The target is the divalent-cation tolerance protein CutA from the Alteromonas/Salinimonas group.

Target sequence: MTIKLILCTVPNEDVANDIAYALLQNKLAACVNIIKGIRSVYEWQGKIETDTECQLIIKTNTQKVLQAYEKVSKLHPYDVPEWLELNAEASHAYGHWLQATLQ

Starting minibinder: GISPAELEAMLRRLKEKYRDRPAEFRELMRLGRKGSAEAMREIFAFFGITDPEDRADLYKAFQRNPELVARIAREAQ

The predicted pose of the binder on its target:
């Protein structure tokens, strides 16, 4: 069963919690993993920047992903938040649980 | 969202709380621009900001207005 996995970084755990809870409370994600201690290295305004951030892994489906993106965009500190959509093949039992949870 | 004028008014009120501790205000502004959770919690508490969307608006205001934030920080003595 195909589901959507979303990679989205946030600057700190407080933002991660705000986003995760909002997505679950609105049935826009079935689960959100929060991975602390991610070292982000990127170019900003011509300079190489390094920050410690959190990585979200958001588990949702094709029907909800656009609404999930819209909610996260309102809660995310960045104007252009990282939002990478991956298709994943879930086991039948897990995929069924996820679809039922998002109803 | 929070306009630059609204952000300026907010930061000047916050600066008054720190009038006797200007170095602490300058550091708070520096850390707020970086999205520090601790710095932003302090600022949210001062303004009574509890709604997640209102928190996001303030994060974005700092990100969008780095020169304004830096100017107000420099005015603290």
């Amino acid at each position: 069963m195909t589901i959507k996995l979303i990679l989205c970084t946030v600057p700190n755990e407080d933002v991660a919690n705000d986003i995760a809870y909002a997505l679950l409370q609105n049935k826009l994600a079935a689960c959100v993993n929060i991975i602390k201690g991610i070292r982000s290295v990127y170019e900003w305004q011509g300079k190489i920047e390094t920050d410690t951030e959190c990585q979200l892994i958001i588990k949702t489906n094709t029907q909800k992903v656009l609404q999930a993106y819209e909610k996260v965009s309102k809660l995310h500190p960045y104007d252009v938040p990282e939002w990478l959509e991956l298709n994943a093949e879930a086991s039948h039992a897990y995929g069924h649980w996820l679809q039922a949870t998002l109803q | 969202g929070i306009s630059p004028a609204e952000l300026e008014a907010m930061l000047r009120r916050l600066k008054e709380k720190y009038r006797d501790r200007p170095a602490e205000f300058r550091e708070l502004m520096r850390l707020g621009r970086k999205g520090s959770a601790e710095a932003m919690r302090e600022i949210f508490a001062f303004f009574g900001i509890t709604d997640p969307e209102d928190r996001a608006d303030l994060y974005k205001a700092f990100q969008r207005n780095p020169e304004l934030v830096a100017r107000i920080a420099r005015e603290a003595q």

Nothing here has been measured: every structure and every effect on binding is a computed prediction.

We begin with Pro52Ile/Glu53Pro/Lys60Tyr, all in the binder's fourth helix. Pro52 rests against the target's Asp18, and Glu53 forms a salt bridge with target Lys71 while touching Lys74 and Leu75. Lys60 hydrogen-bonds to the backbone of target Ser73 and lies against Pro77. Predicted binding is much weaker, and the variant cannot be placed reliably on the target. Lost polar contacts or a proline in the helix could be responsible, but we cannot separate the changes.

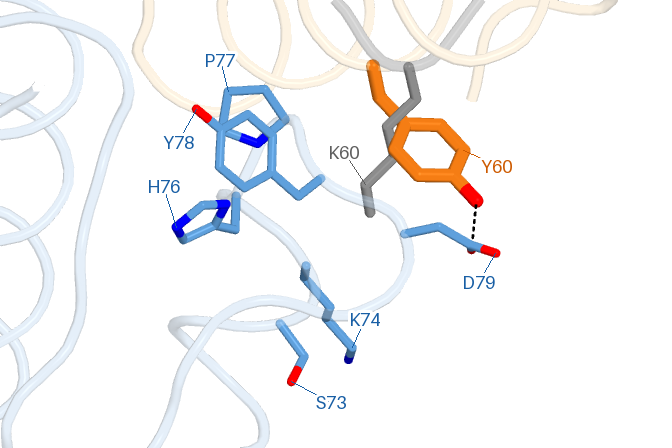
Lys60Tyr near target Ser73, His76 and Pro77, with the old side chain gray, the new one orange and target residues blue. Only one of the repeated predictions is pictured each time, with dashes for its possible hydrogen bonds; a bond that most other predictions lack is treated as absent in the text.

Back on the starting design, we try Arg41Pro/Arg55Trp/Ala56Glu. Arg41, in the third helix, pairs with target Asp14; in the fourth, Arg55 pairs with target Asp18 and Ala56 sits against target Leu75. The result is a large predicted loss, with no dependable arrangement of the complex. Removing these salt bridges while adding an acid probably suits this acidic patch poorly, and proline may also disturb the helix.

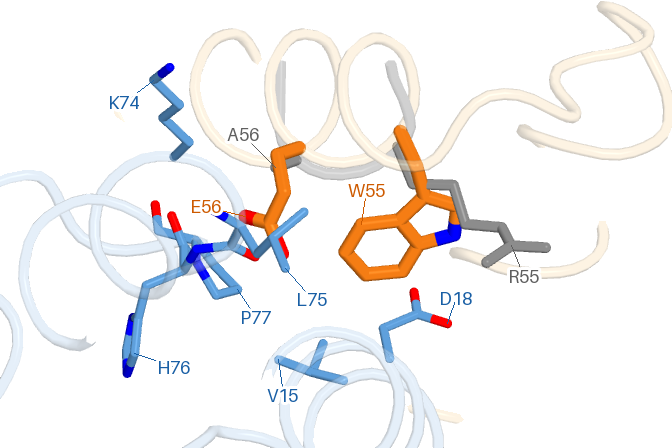
Ala56Glu and Arg55Trp overlaid on the earlier pose, near target Val15, Asp18 and Leu75.

Now consider Ser36Val, at a binder loop residue that only grazes target Asn12. This variant is expected to be a much weaker binder, and its position on the target is uncertain. So faint a contact does not explain that; perhaps the loop's shape cannot accommodate a branched, nonpolar side chain.

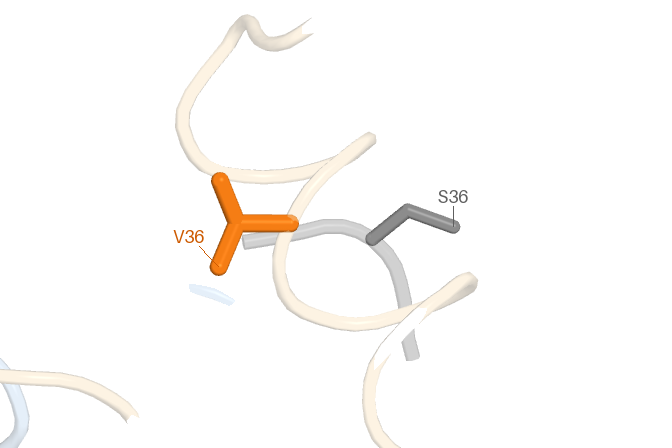
Ser36Val overlaid on the earlier pose, with no target residue close enough to draw.

The next step is Gln63His, in the fourth helix, where glutamine brushes target Pro77 and Tyr78. Predicted binding is improved, and this becomes the running best. The histidine ring settles against Tyr78, a closer fit that plausibly explains the gain. Binder Lys60 also picks up a hydrogen bond to the backbone of target His76.

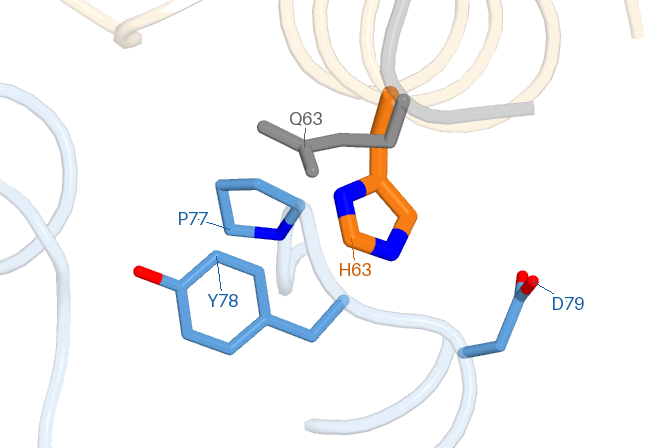
Gln63His beside target Pro77, Tyr78 and Asp79.

To that design we add Ala37Phe/Arg41Asp/Ala56Gly. Ala37, in the third helix, touches target Asn12, Arg41 pairs with target Asp14, and Ala56 meets target Leu75. The combination is predicted to be very harmful, and no trustworthy pose emerges. Aspartate could repel Asp14, phenylalanine could crowd Asn12, and glycine could loosen the fourth helix.

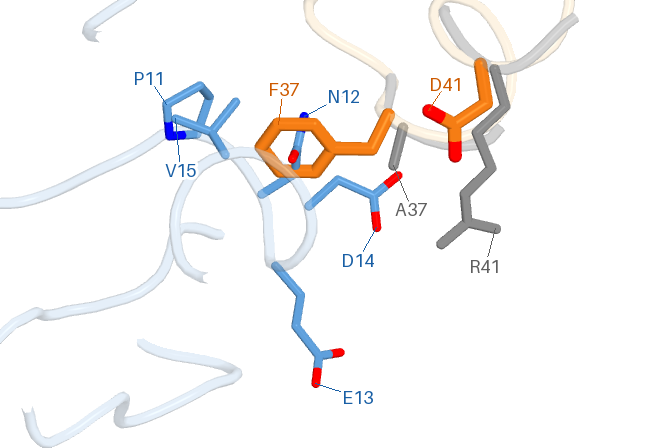
Ala37Phe and Arg41Asp overlaid on the earlier pose, near target Asn12, Glu13 and Asp14.

What about Ala23Glu/Gly35Met? Ala23, in the second helix, has no lasting contact with the target, while the loop residue Gly35 hydrogen-bonds through its backbone to target Asn12. Here we get a predicted gain, and both changes are carried forward. Met35 keeps the backbone bond and lays its side chain against target Pro11 and Pro77. Covering those nonpolar rings is the likely benefit, though the step does not isolate it.

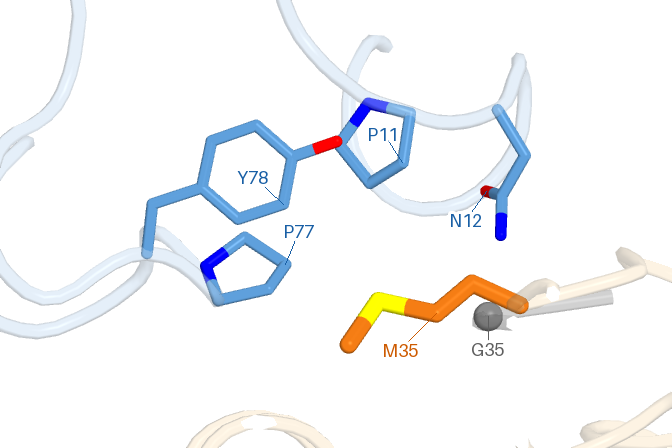
Gly35Met among target Pro11, Asn12 and Pro77.

With His63Tyr, we exchange the binder ring that leans on target Tyr78 for a larger one. Predicted binding is essentially unchanged, so histidine stays. Tyrosine still meets Tyr78 and also reaches target Asp79, an extra contact that apparently adds little.

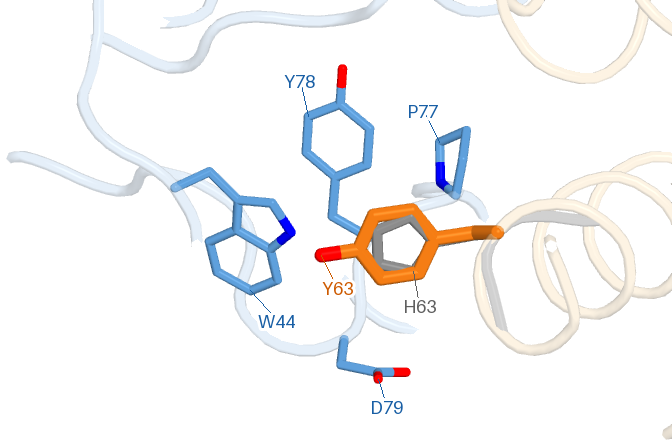
His63Tyr with target Trp44, Pro77, Tyr78 and Asp79.

One position along, Arg64Pro replaces an arginine that lies against target Asp79 and forms a salt bridge with it. Predicted binding is sharply reduced, and the binder has no clear placement. Proline removes the charge and lacks the backbone hydrogen that a helix uses, so both interface and fold may suffer.

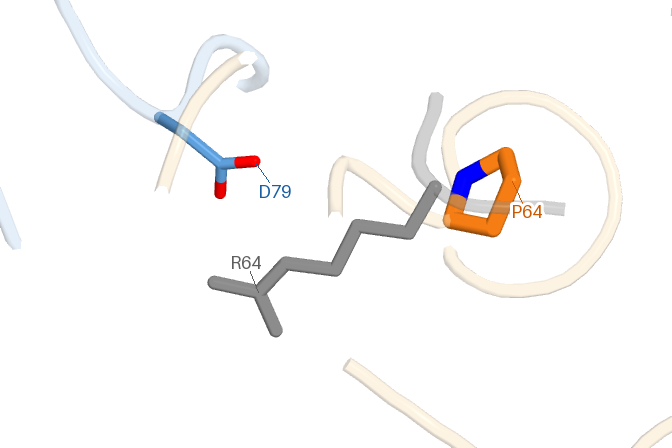
Arg64Pro overlaid on the earlier pose, beside target Asp79.

We turn to Lys15Met/Arg21Asp/Pro52Val. Lys15, in the first helix, and Arg21, in a loop, make no consistent target contact; Pro52 touches target Asp18. This design is expected to be a stronger binder and becomes the running best. Val52 spans target Asp18 and Leu75, while the other new residues stay off the interface. Binder His63 gains contact with target Pro77 and a hydrogen bond to the Asp79 backbone, although binder Glu53 loses its salt bridge to target Lys71. Nonpolar packing by valine is a reasonable explanation, but its companions may contribute.

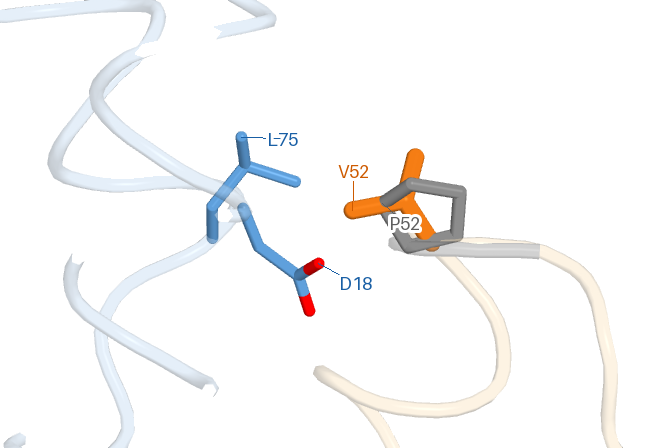
Pro52Val next to target Asp18 and Leu75.

Then comes Pro4Leu/Met35Gly. Pro4, in the first helix, has no regular partner on the target, whereas Met35 covers target Pro11 and Pro77 and bonds to Asn12. Predicted binding is weaker, so we keep neither change. Leu4 finds no partner either. Gly35 retains the backbone bond but gives up the packing, and binder His63 loses its bond to target Asp79. This again suggests that the methionine side chain matters, though again another change accompanies it.

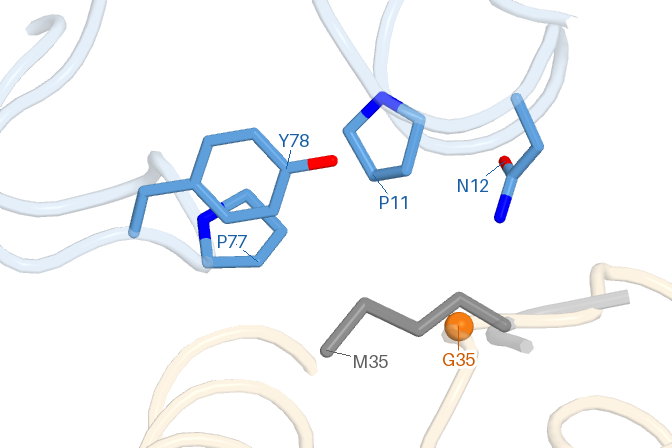
Met35Gly near target Pro11, Asn12 and Pro77.

In His63Asn, the outgoing histidine touches target Pro77 and Tyr78 and bonds to the Asp79 backbone. The change is predicted to be harmless, without displacing the running best. Asparagine keeps the packing and bonds to the Pro77 backbone instead, so a ring seems dispensable here.

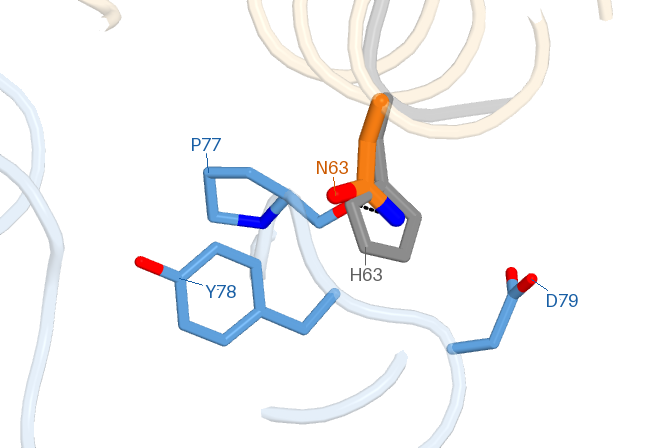
His63Asn alongside target Pro77, Tyr78 and Asp79.

We also revisit His63Tyr, now that the histidine engages target Pro77 and Asp79 as well as Tyr78. Predicted binding is about the same, and His63 remains. Tyrosine lies against each of these residues without the hydrogen bond; broader packing may make up for it.

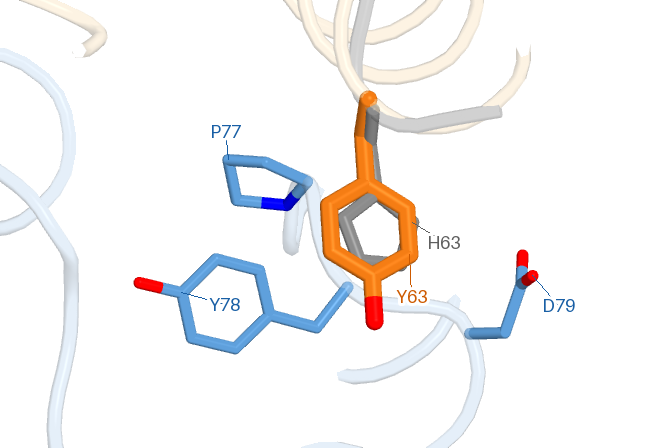
His63Tyr facing target Pro77, Tyr78 and Asp79.

Arg55His/Lys60Leu/Arg64Asn runs along the fourth helix. Arg55 and Arg64 pair with target Asp18 and Asp79, and Lys60 bonds to the backbone of target Ser73 and His76 while resting on Pro77. We see a large predicted loss. The replacements only skim the target, and binder His63 loses its Pro77 contact and Asp79 bond. Binder Met35 gains packing on target Tyr78, and binder Glu53 on target Leu75, but this apparently cannot replace the lost charges and hydrogen bonds.

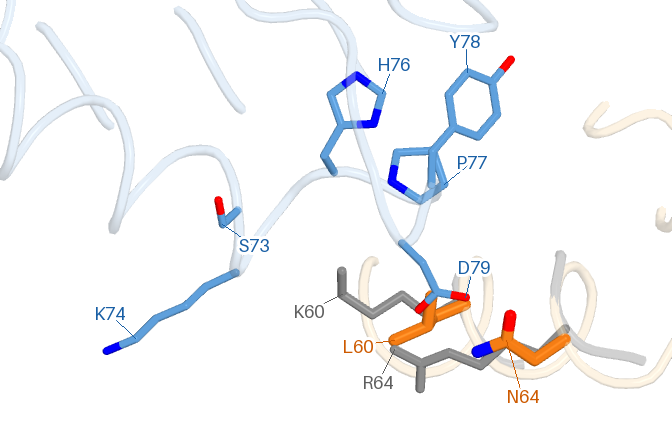
Lys60Leu and Arg64Asn near target Ser73, His76, Pro77 and Asp79.

Our next step is Glu53Leu/Lys60Gln. By now Glu53 only brushes target Leu75, while Lys60 holds target Ser73, His76 and Pro77. Predicted binding is far weaker, with no convincing model of the complex. Losing the lysine is the likelier cause, given its closer involvement, but the leucine could share the blame.

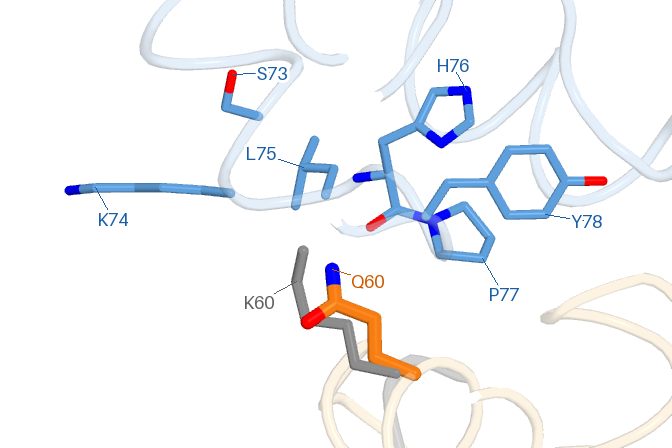
Lys60Gln overlaid on the earlier pose, near target Ser73, His76 and Pro77.

Take Ala37Ser/Arg64Glu, which alters the alanine against target Asn12 and the arginine paired with target Asp79. Predicted binding is reduced. Ser37 makes only glancing contact with target Asn12, Glu13 and Asp14, Glu64 puts a negative charge near Asp79, and binder His63 loses its backbone bond there. Repulsion and looser packing may both play a part.

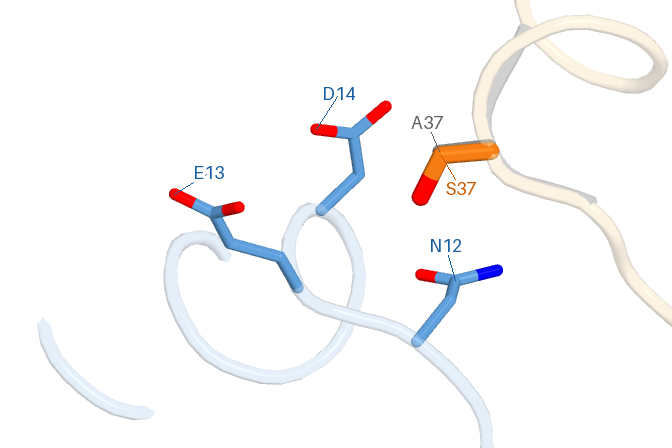
Ala37Ser beside target Asn12, Glu13 and Asp14.

Lys60His changes just the lysine that bonds to the backbone of target Ser73 and His76 and lies on Pro77. This is predicted to be harmful, and lysine stays. Histidine preserves the His76 bond and Pro77 contact but loses Ser73. Being shorter and mostly uncharged, it probably serves these backbone carbonyls less well, despite a new contact between binder His63 and target Asp79.

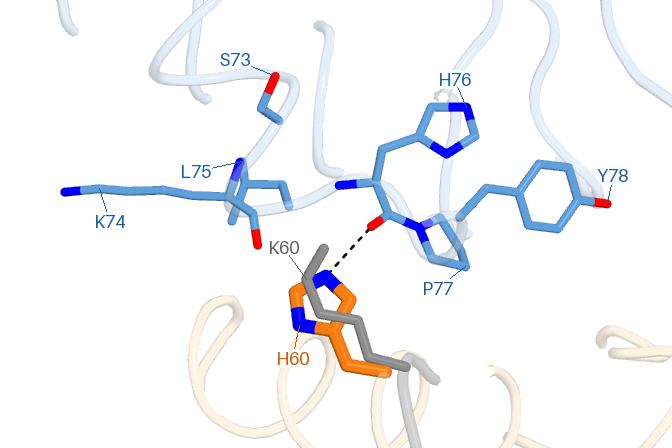
Lys60His with target Ser73, His76 and Pro77.

The best design overall therefore carries Lys15Met/Arg21Asp/Ala23Glu/Gly35Met/Pro52Val/Gln63His. Its predicted binding is much stronger than at the start, and its interface is modelled with confidence.

Final sequence: GISPAELEAMLRRLMEKYRDDPEEFRELMRLGRKMSAEAMREIFAFFGITDVEDRADLYKAFHRNPELVARIAREAQ

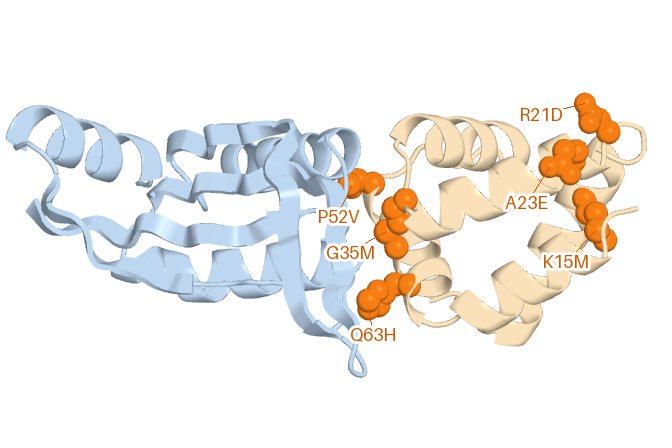
The whole final complex, with the target pale blue, the binder pale orange and side chains that differ from the start as orange spheres.

So what does this target want? The predictions favor positive side chains facing its acids: binder Arg41, Arg55 and Arg64 meet target Asp14, Asp18 and Asp79, and in the final model binder Lys34 meets target Asp51. They also favor lysine at binder position 60, reaching the target backbone at Ser73 and His76.

Around those charges, they favor nonpolar packing, with binder Met35 on target Pro11 and Pro77 and binder Val52 on target Leu75, though neither was tested alone. Binder Ala37 and Ala56 fit against target Asn12 and Leu75, and binder Tyr59, never varied, bonds to target Asn12 while touching Val15 and Pro77. Binder position 63 needs a side chain that sits against target Tyr78, and histidine, asparagine and tyrosine do about equally well.

The predictions argue against valine at binder position 36 and proline at 64. From combined changes, they also caution against other new prolines in the contacting helices, acids facing the target's aspartates, and stripping the interface of its positive charges.